Mutating a minibinder against phosphoribosyl-ATP pyrophosphatase

The target is an alphaproteobacterial phosphoribosyl-ATP pyrophosphatase, an enzyme of histidine biosynthesis. The site is mostly helical, with a lysine-rich end, a stretch of exposed hydrophobic side chains and a neighbouring band of acidic residues.

Target sequence: MSDAIQRLYAKVTLERGGNPKTSRTAKLFADGRTKIAKKLIEEASEVSLECVASNRDEVIHESVDLLYNWIVLLSEMGIRPAEIWHEMERREAEYGIAGKLPKSDNGNGNGNDSPCTGKKKAVGRP

Starting binder, 65 residues: QYSESYLRARRRFVRRIEARNLSPAQKRLLLEPFERAMAPFRHPNFPPDPDDDAEGERRLARRAQ

Backbone model:
Amino acid sequence: MSDAIQRLYAKVTLERGGNPKTSRTAKLFADGRTKIAKKLIEEASEVSLECVASNRDEVIHESVDLLYNWIVLLSEMGIRPAEIWHEMERREAEYGIAGKLPKSDNGNGNGNDSPCTGKKKAVGRP
Amino acid sequence: QYSESYLRARRRFVRRIEARNLSPAQKRLLLEPFERAMAPFRHPNFPPDPDDDAEGERRLARRAQ
Repeated sequence: MSDAIQRLYAKVTLERGGNPKTSRTAKLFADGRTKIAKKLIEEASEVSLECVASNRDEVIHESVDLLYNWIVLLSEMGIRPAEIWHEMERREAEYGIAGKLPKSDNGNGNGNDSPCTGKKKAVGRP
Repeated sequence: QYSESYLRARRRFVRRIEARNLSPAQKRLLLEPFERAMAPFRHPNFPPDPDDDAEGERRLARRAQ
């Protein structure tokens, strides 16, 4: 799975120099990050629509479109997928995601240490 | 006065919502968050994007399947 995302990221990034008239990906990059951000919202909204309508197969199809546009956005921002995985691993180490996902009502493993993970660490945002 | 790009995207999404025979409450739950998230693109100077219409038509064709 991670390998497929890496391959998609590489292909999308290579399309950045392509011809916007013949490559939709190249057109997204030529249009710029504000348009890329708009497309992501549109795709996320389509996933939500199909979820509410109970259309499981269409959720899968729209999720592929959402994933593609998310990867385009990451490439536009110069963010590699590994940076996302690293942040997920960091949060798992702090929260113990498998054992204590911070949820209010669904997991019974959630203590009530509400701000314990809170920004106590100097994540700061680089 | 909203940008043409936003109005096209909104019209496309509303058309998709109406095609699903959802309750009025469900339609509001879908549309209101879309409109809020799209606020940055409403300004009248936001450039038109002809691909907005083409993209919506491809989705409709796919789902008519």

All structures and binding outcomes here are computed predictions, and none has been measured. Each mutant is built on and compared with the template, the best design so far. Target residues are always labelled as such; all others belong to the binder.

Mutant 1. With Phe13Met, Gln26Ile and Asp49Glu in place, the binder is predicted to underperform the template. In the template, Phe13 rests against target Ser45 and Leu49, Gln26 against target Val52, and Asp49 against target Lys35. The mutant cannot be placed reliably on the target, so the cause is unclear.

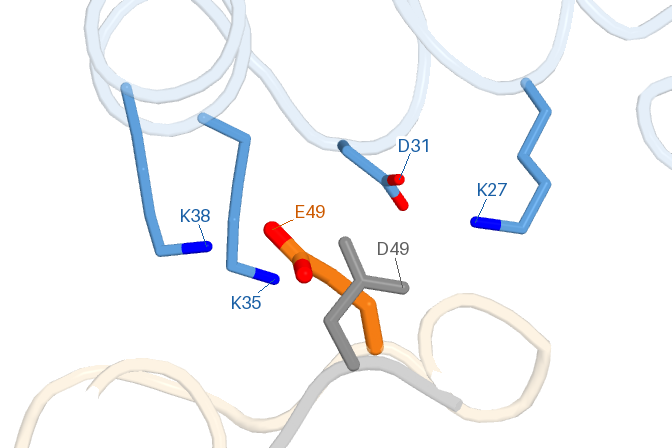
Asp49Glu is shown with the old side chain gray, the new one orange, and target Lys27, Asp31, Lys35 and Lys38 blue. Here and below, any dashes link polar atoms that lie close in one sampled model; the text counts only contacts that most of the models share.

Mutant 2. Together, Arg16His, Phe46Glu and Glu55Gln are a predicted gain for binding. His16 hydrogen-bonds to target Glu46, where arginine formed a salt bridge. Binder Glu46 trades aromatic packing for a salt bridge with target Lys35, and Gln55 replaces a like-charge approach to target Glu43 with hydrogen bonds to target Lys39 and Glu43. Better charge matching may explain the gain, though no mutation is isolated. All three carry forward.

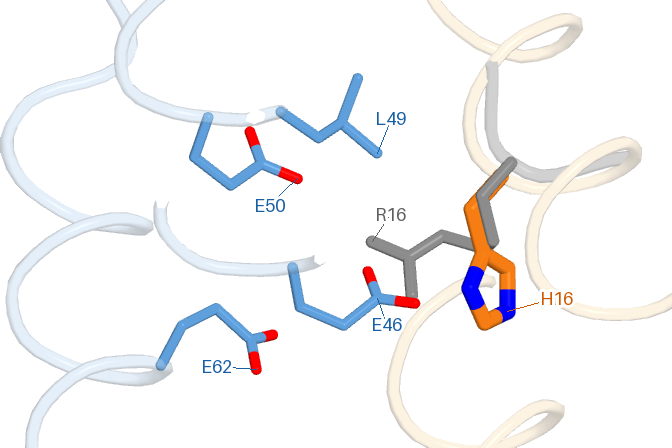
Arg16His is shown with target Glu46, Leu49, Glu50 and Glu62.

Mutant 3. The His16Arg, Ala37Gly and Ala64Pro substitutions sharply reduce predicted affinity. No dependable bound structure emerges. Ala37 lies in helix 2 against target Ile41, so glycine may both remove that contact and loosen the helix.

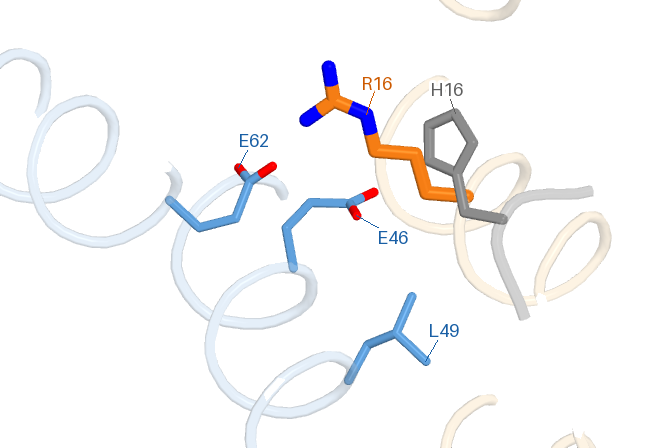
His16Arg, laid onto the template's pose, is shown with target Glu46, Leu49 and Glu62.

Mutant 4. For binding to the target, the combination of Asp49Gln, Arg59Lys and Arg62Tyr is computed to be detrimental. In the template, Asp49 pairs with target Arg24, Lys27 and Lys35, while both arginines pair with the acidic band. The mutant's placement is uncertain, but removing complementary charges is a plausible cost.

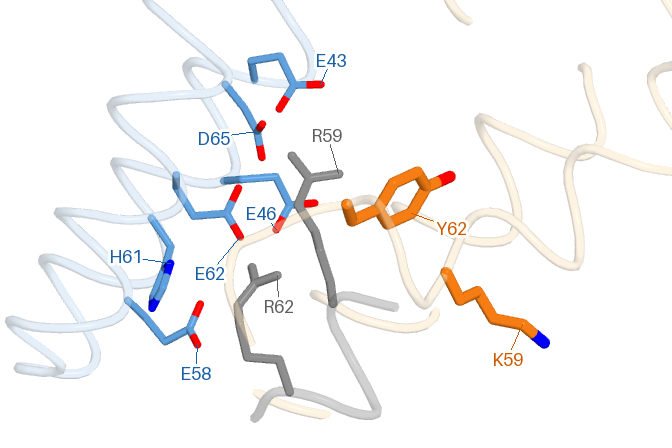
Arg62Tyr and Arg59Lys, laid onto the template's pose, are shown with target Glu43, Glu46, Glu58, His61, Glu62 and Asp65.

Mutant 5. The modelled interface after His16Arg and Leu29Ala is plausibly less stable. Arg16 forms salt bridges with target Glu46, Glu50 and Glu62, and position 29 has no lasting contact before or after. Elsewhere, Phe13 loses target Glu46 and Asp51 loses target Lys27. These mixed changes do not clearly explain the decline.

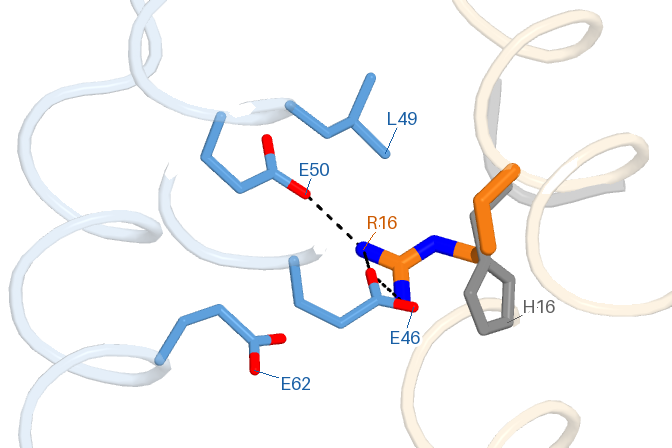
His16Arg is shown beside target Glu46, Leu49, Glu50 and Glu62.

Mutant 6. With Phe13Ile, Glu46Gln and Asp52Ser in place, the binder is predicted to fall far behind the template. Its bound position is unresolved. The mutations remove a ring lying on target Ser45, Glu46 and Leu49, plus two carboxylates paired with the lysine-rich end, and any of these could matter.

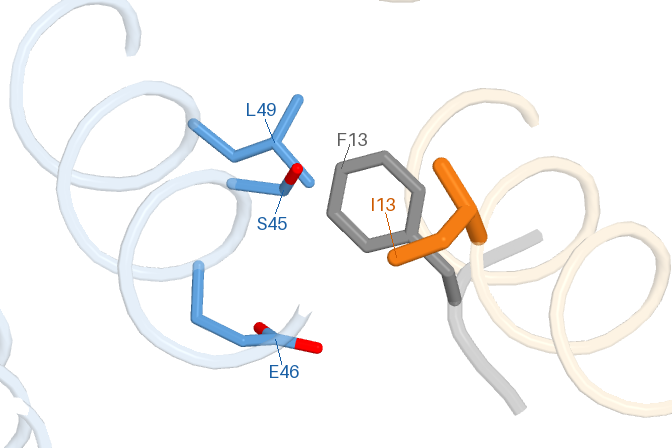
Phe13Ile is shown with target Ser45, Glu46 and Leu49.

Mutant 7. Taken together, Tyr6Trp, Phe13His and Met38Leu are an expected loss for binding. In the template, Tyr6 only grazes target Lys38, while Met38 lies against target Lys38 and Ile41. A more polar ring at position 13 may suit target Leu49 poorly, but there is no reliable complex to confirm this.

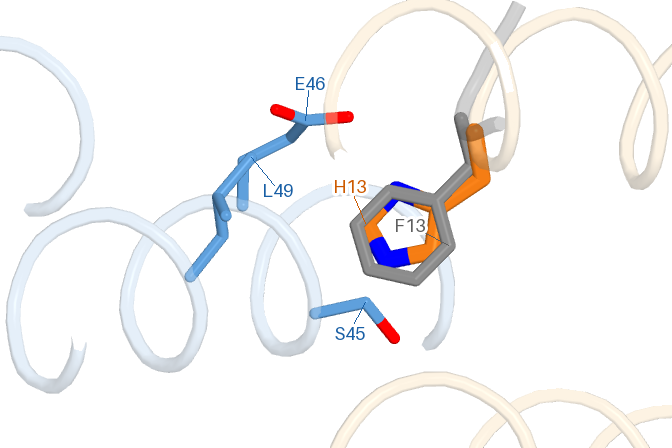
Phe13His is shown with target Ser45, Glu46 and Leu49.

Mutant 8. The Arg59Tyr substitution reduces predicted affinity. Arg59, in helix 3, forms salt bridges with target Glu43, Glu62 and Asp65. Tyrosine instead meets target Lys11 and Tyr68, and the binder shifts. A neutral ring probably cannot anchor this helix to the acidic band.

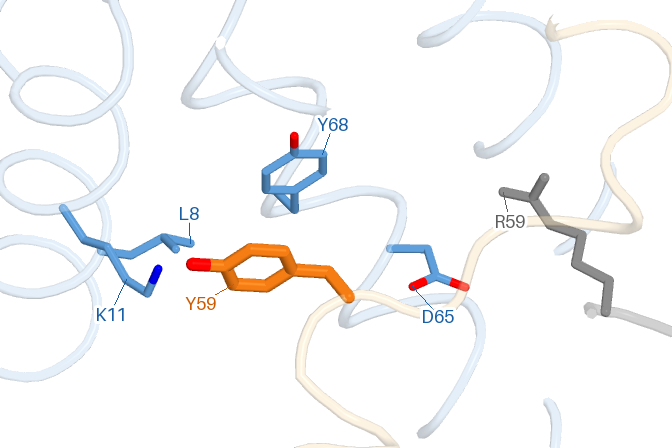
Arg59Tyr, with the old binder laid onto the new pose, is shown with target Leu8, Lys11, Asp65 and Tyr68.

Mutant 9. For binding to the target, Arg20Ser with Leu30Phe is predicted to be about neutral. Ser20 gives up a salt bridge with target Glu50 and contact with target Ala53, while Phe30 covers target Ser48, Leu49 and Val52 as leucine did. Both changes may be tolerated, or they may cancel. The template stays.

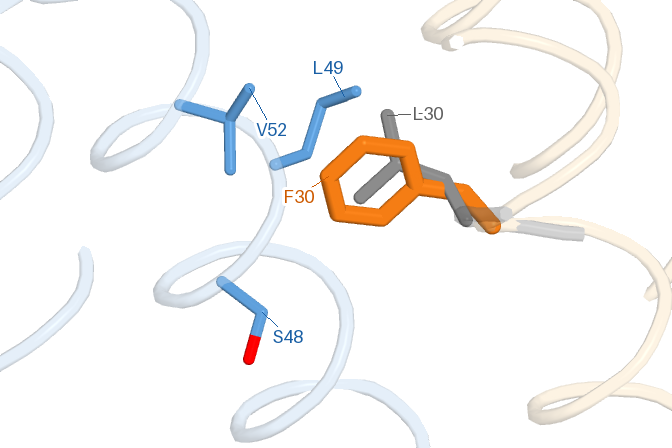
Leu30Phe is shown with target Ser48, Leu49 and Val52.

Mutant 10. The modelled interface after Phe34Trp and Pro44Ile is plausibly more stable. Trp34 only brushes target Ser45, where phenylalanine sat closely, but loop residue Ile44 reaches target Thr34, which proline did not hold. His16 also gains target Leu49 and Glu50, and binder Glu46 pairs with target Lys38. These additions may outweigh losses such as Ser5's hydrogen bond to target Lys38. Both mutations carry forward.

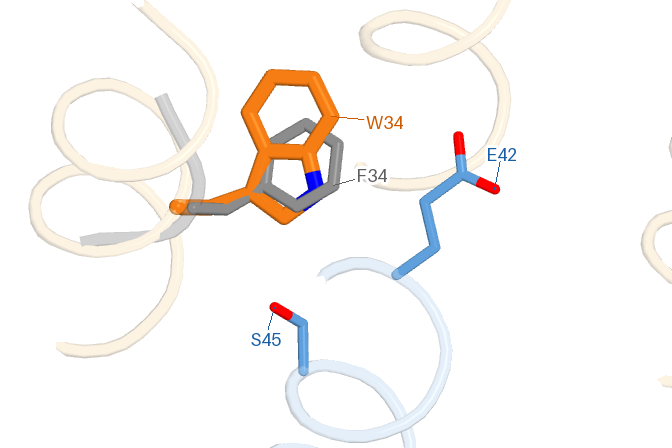
Phe34Trp is shown with target Glu42 and Ser45.

Mutant 11. With Asp52Asn in place, the binder is predicted to underperform the template by a wide margin. Asp52, in helix 3, forms salt bridges with target Lys35 and Lys39, whereas asparagine makes only a hydrogen bond to target Lys39. The two side chains are nearly the same size, so charge is probably what matters. New salt bridges from Arg63 do not compensate.

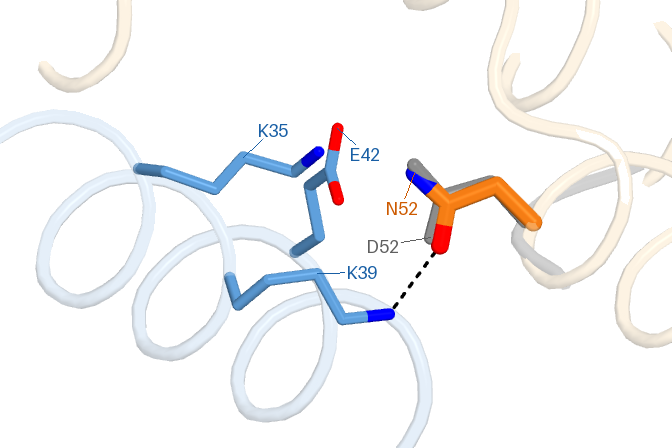
Asp52Asn is shown with target Lys35, Lys39 and Glu42.

Mutant 12. On the current template, His16Arg, Ala37Gly and Ala64Pro are a computed loss for binding. Arg16 turns hydrogen bonds with target Glu46 and Glu50 into salt bridges, and Pro64 settles against target Asn55, but Gly37 almost loses target Ile41. Glycine is a reasonable suspect, as in mutant 3, although it is not isolated.

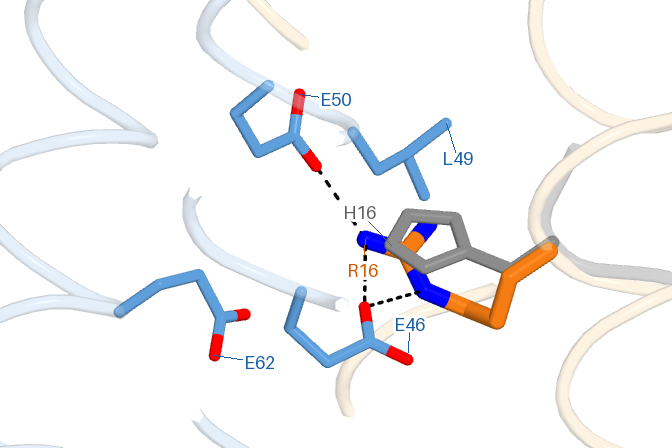
His16Arg is drawn with target Glu46, Leu49, Glu50 and Glu62.

Mutant 13. The Arg12Leu, Ile44His and Asp49Ser substitutions greatly reduce predicted affinity. Leu12 loses arginine's salt bridge with target Glu42, and Ser49 loses aspartate's bridges with target Lys27 and Lys35. His44 still meets target Thr34, so the missing charges are the likelier cause.

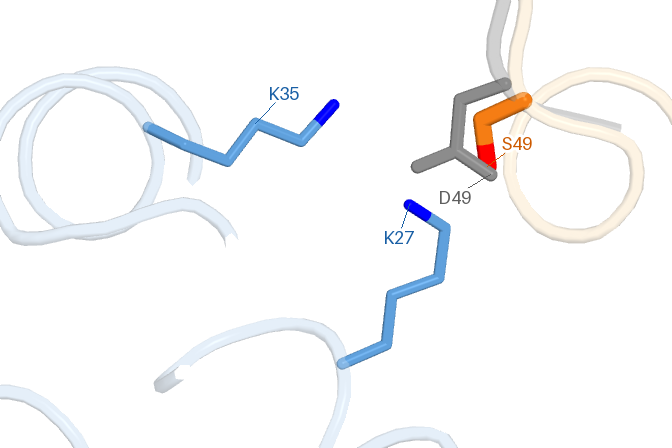
Asp49Ser is shown with target Lys27 and Lys35.

Mutant 14. For binding to the target, the combination of Leu29Ala, Gly56Asn and Ala64Pro is predicted to be beneficial. Pro64 rests against target Asn55, which alanine only skimmed. Positions 29 and 56 have no lasting target contact, so any contribution is presumably indirect, perhaps a steadier helix 3 without glycine. All three carry forward.

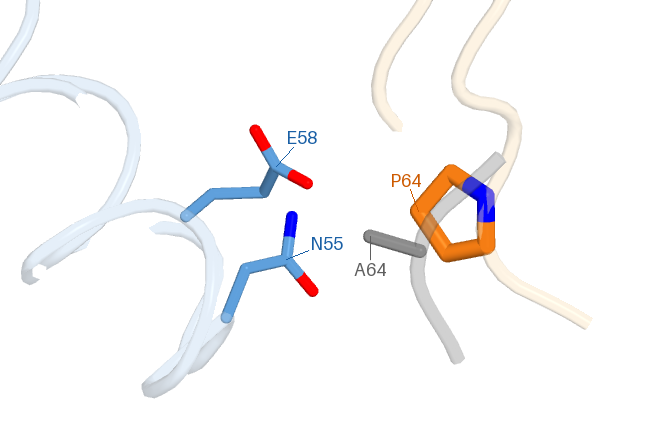
Ala64Pro is shown with target Asn55 and Glu58.

Mutant 15. The modelled interface after Leu22Phe, Met38Lys and Arg59His is plausibly far less stable. No convincing bound arrangement is found. Judging from the template, phenylalanine may crowd target Val52 and Ala53, lysine would bring a positive charge beside target Lys38, and histidine is unlikely to keep Arg59's salt bridges.

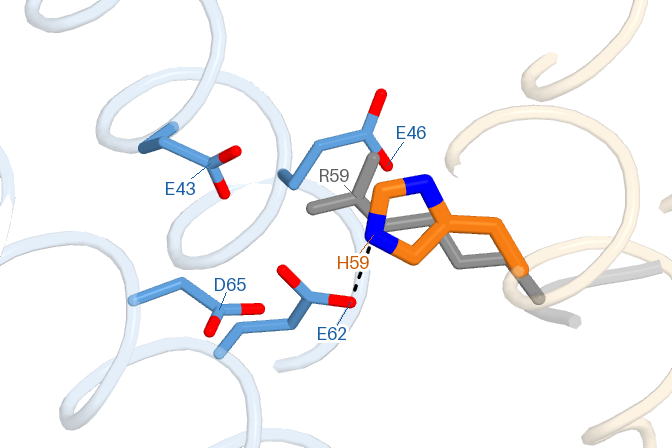
Arg59His is shown with target Glu43, Glu46, Glu62 and Asp65.

Mutant 16. With His16Arg alone in place, the binder is predicted to outbind the template. From helix 1, arginine keeps contact with target Leu49 and replaces hydrogen bonds to target Glu46 and Glu50 with salt bridges, the likely source of the gain. The same mutation is in mutants 3, 5 and 12, where its companions or the different template may mask a benefit. Arg16 carries forward.

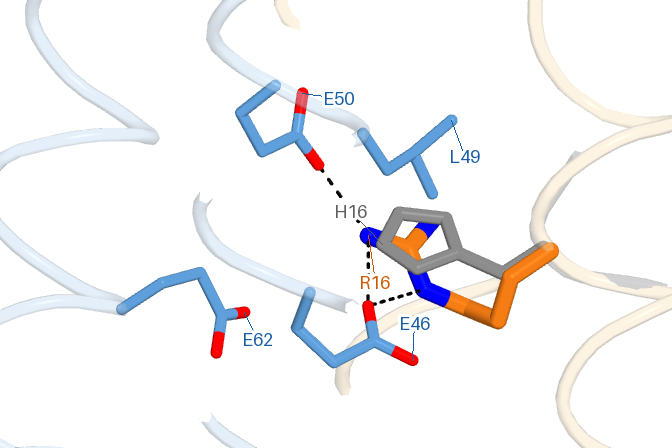
His16Arg appears with target Glu46, Leu49, Glu50 and Glu62.

Mutant 17. As a set, Gln26Glu, Glu46Phe and Gln55Glu are an expected loss for binding. Glu26 still meets target Val52. Phe46 regains packing but forfeits a salt bridge with target Lys38, and Glu55 trades hydrogen bonds for a like-charge approach to target Glu43 and Asp65. This undoes two mutations from mutant 2, consistent with charge matching being important there.

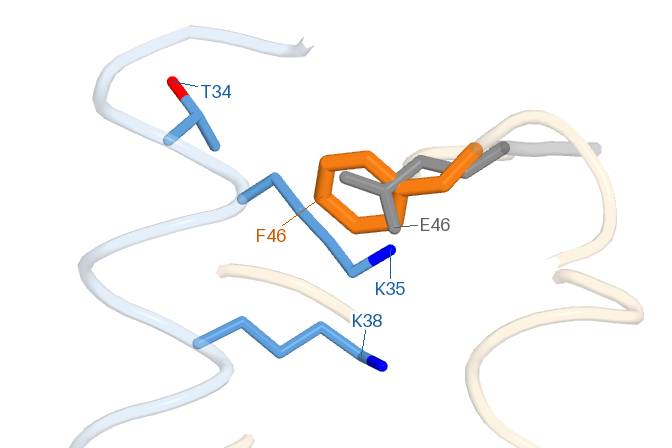
Glu46Phe is shown with target Thr34, Lys35 and Lys38.

Mutant 18. The Phe13Asn substitution sharply reduces predicted affinity. Phenylalanine covers target Ser45 and Leu49, whereas the small, polar asparagine scarcely reaches the serine and loses the leucine. This suggests that position 13 needs a large hydrophobic ring, in keeping with mutants 1, 6 and 7.

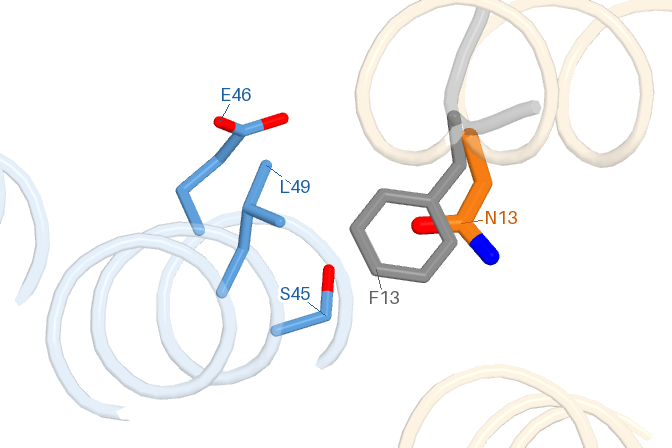
Phe13Asn is shown with target Ser45, Glu46 and Leu49.

The best design overall is mutant 16: QYSESYLRARRRFVRRIEARNLSPAQKRALLEPWERAMAPFRHINEPPDPDDDAQNERRLARRPQ

It is predicted to bind far better than the starting binder, with a confidently modelled interface. It carries Leu29Ala, Phe34Trp, Pro44Ile, Phe46Glu, Glu55Gln, Gly56Asn and Ala64Pro, with position 16 back at its original arginine.

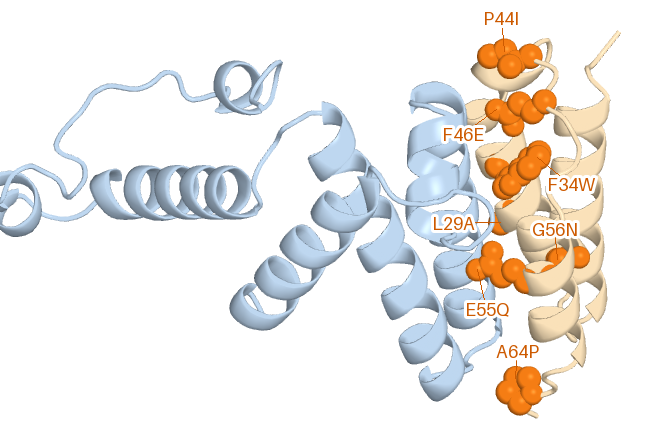
The final complex is shown with the target pale blue, the binder pale orange and side chains that differ from the start as orange spheres.

Against this target, the predictions favor a hydrophobic strip bordered by complementary charges. Single mutations give the clearest guidance: phenylalanine at 13 over target Ser45 and Leu49, arginine at 16 and 59 facing the acidic band, and aspartate at 52 against target Lys35 and Lys39. Leu22, Leu30, Ala37, Met38 and Phe41 complete the modelled strip. Grouped mutations give weaker support for Arg12, acidic residues at 46 and 49, a neutral amide at 55, and loop contacts from Ile44 and Pro64. The predictions disfavor neutralizing positions 52 or 59 and putting a small polar residue at 13. Less certainly, they also disfavor glycine at 37 and like charges facing the target at 38 or 55.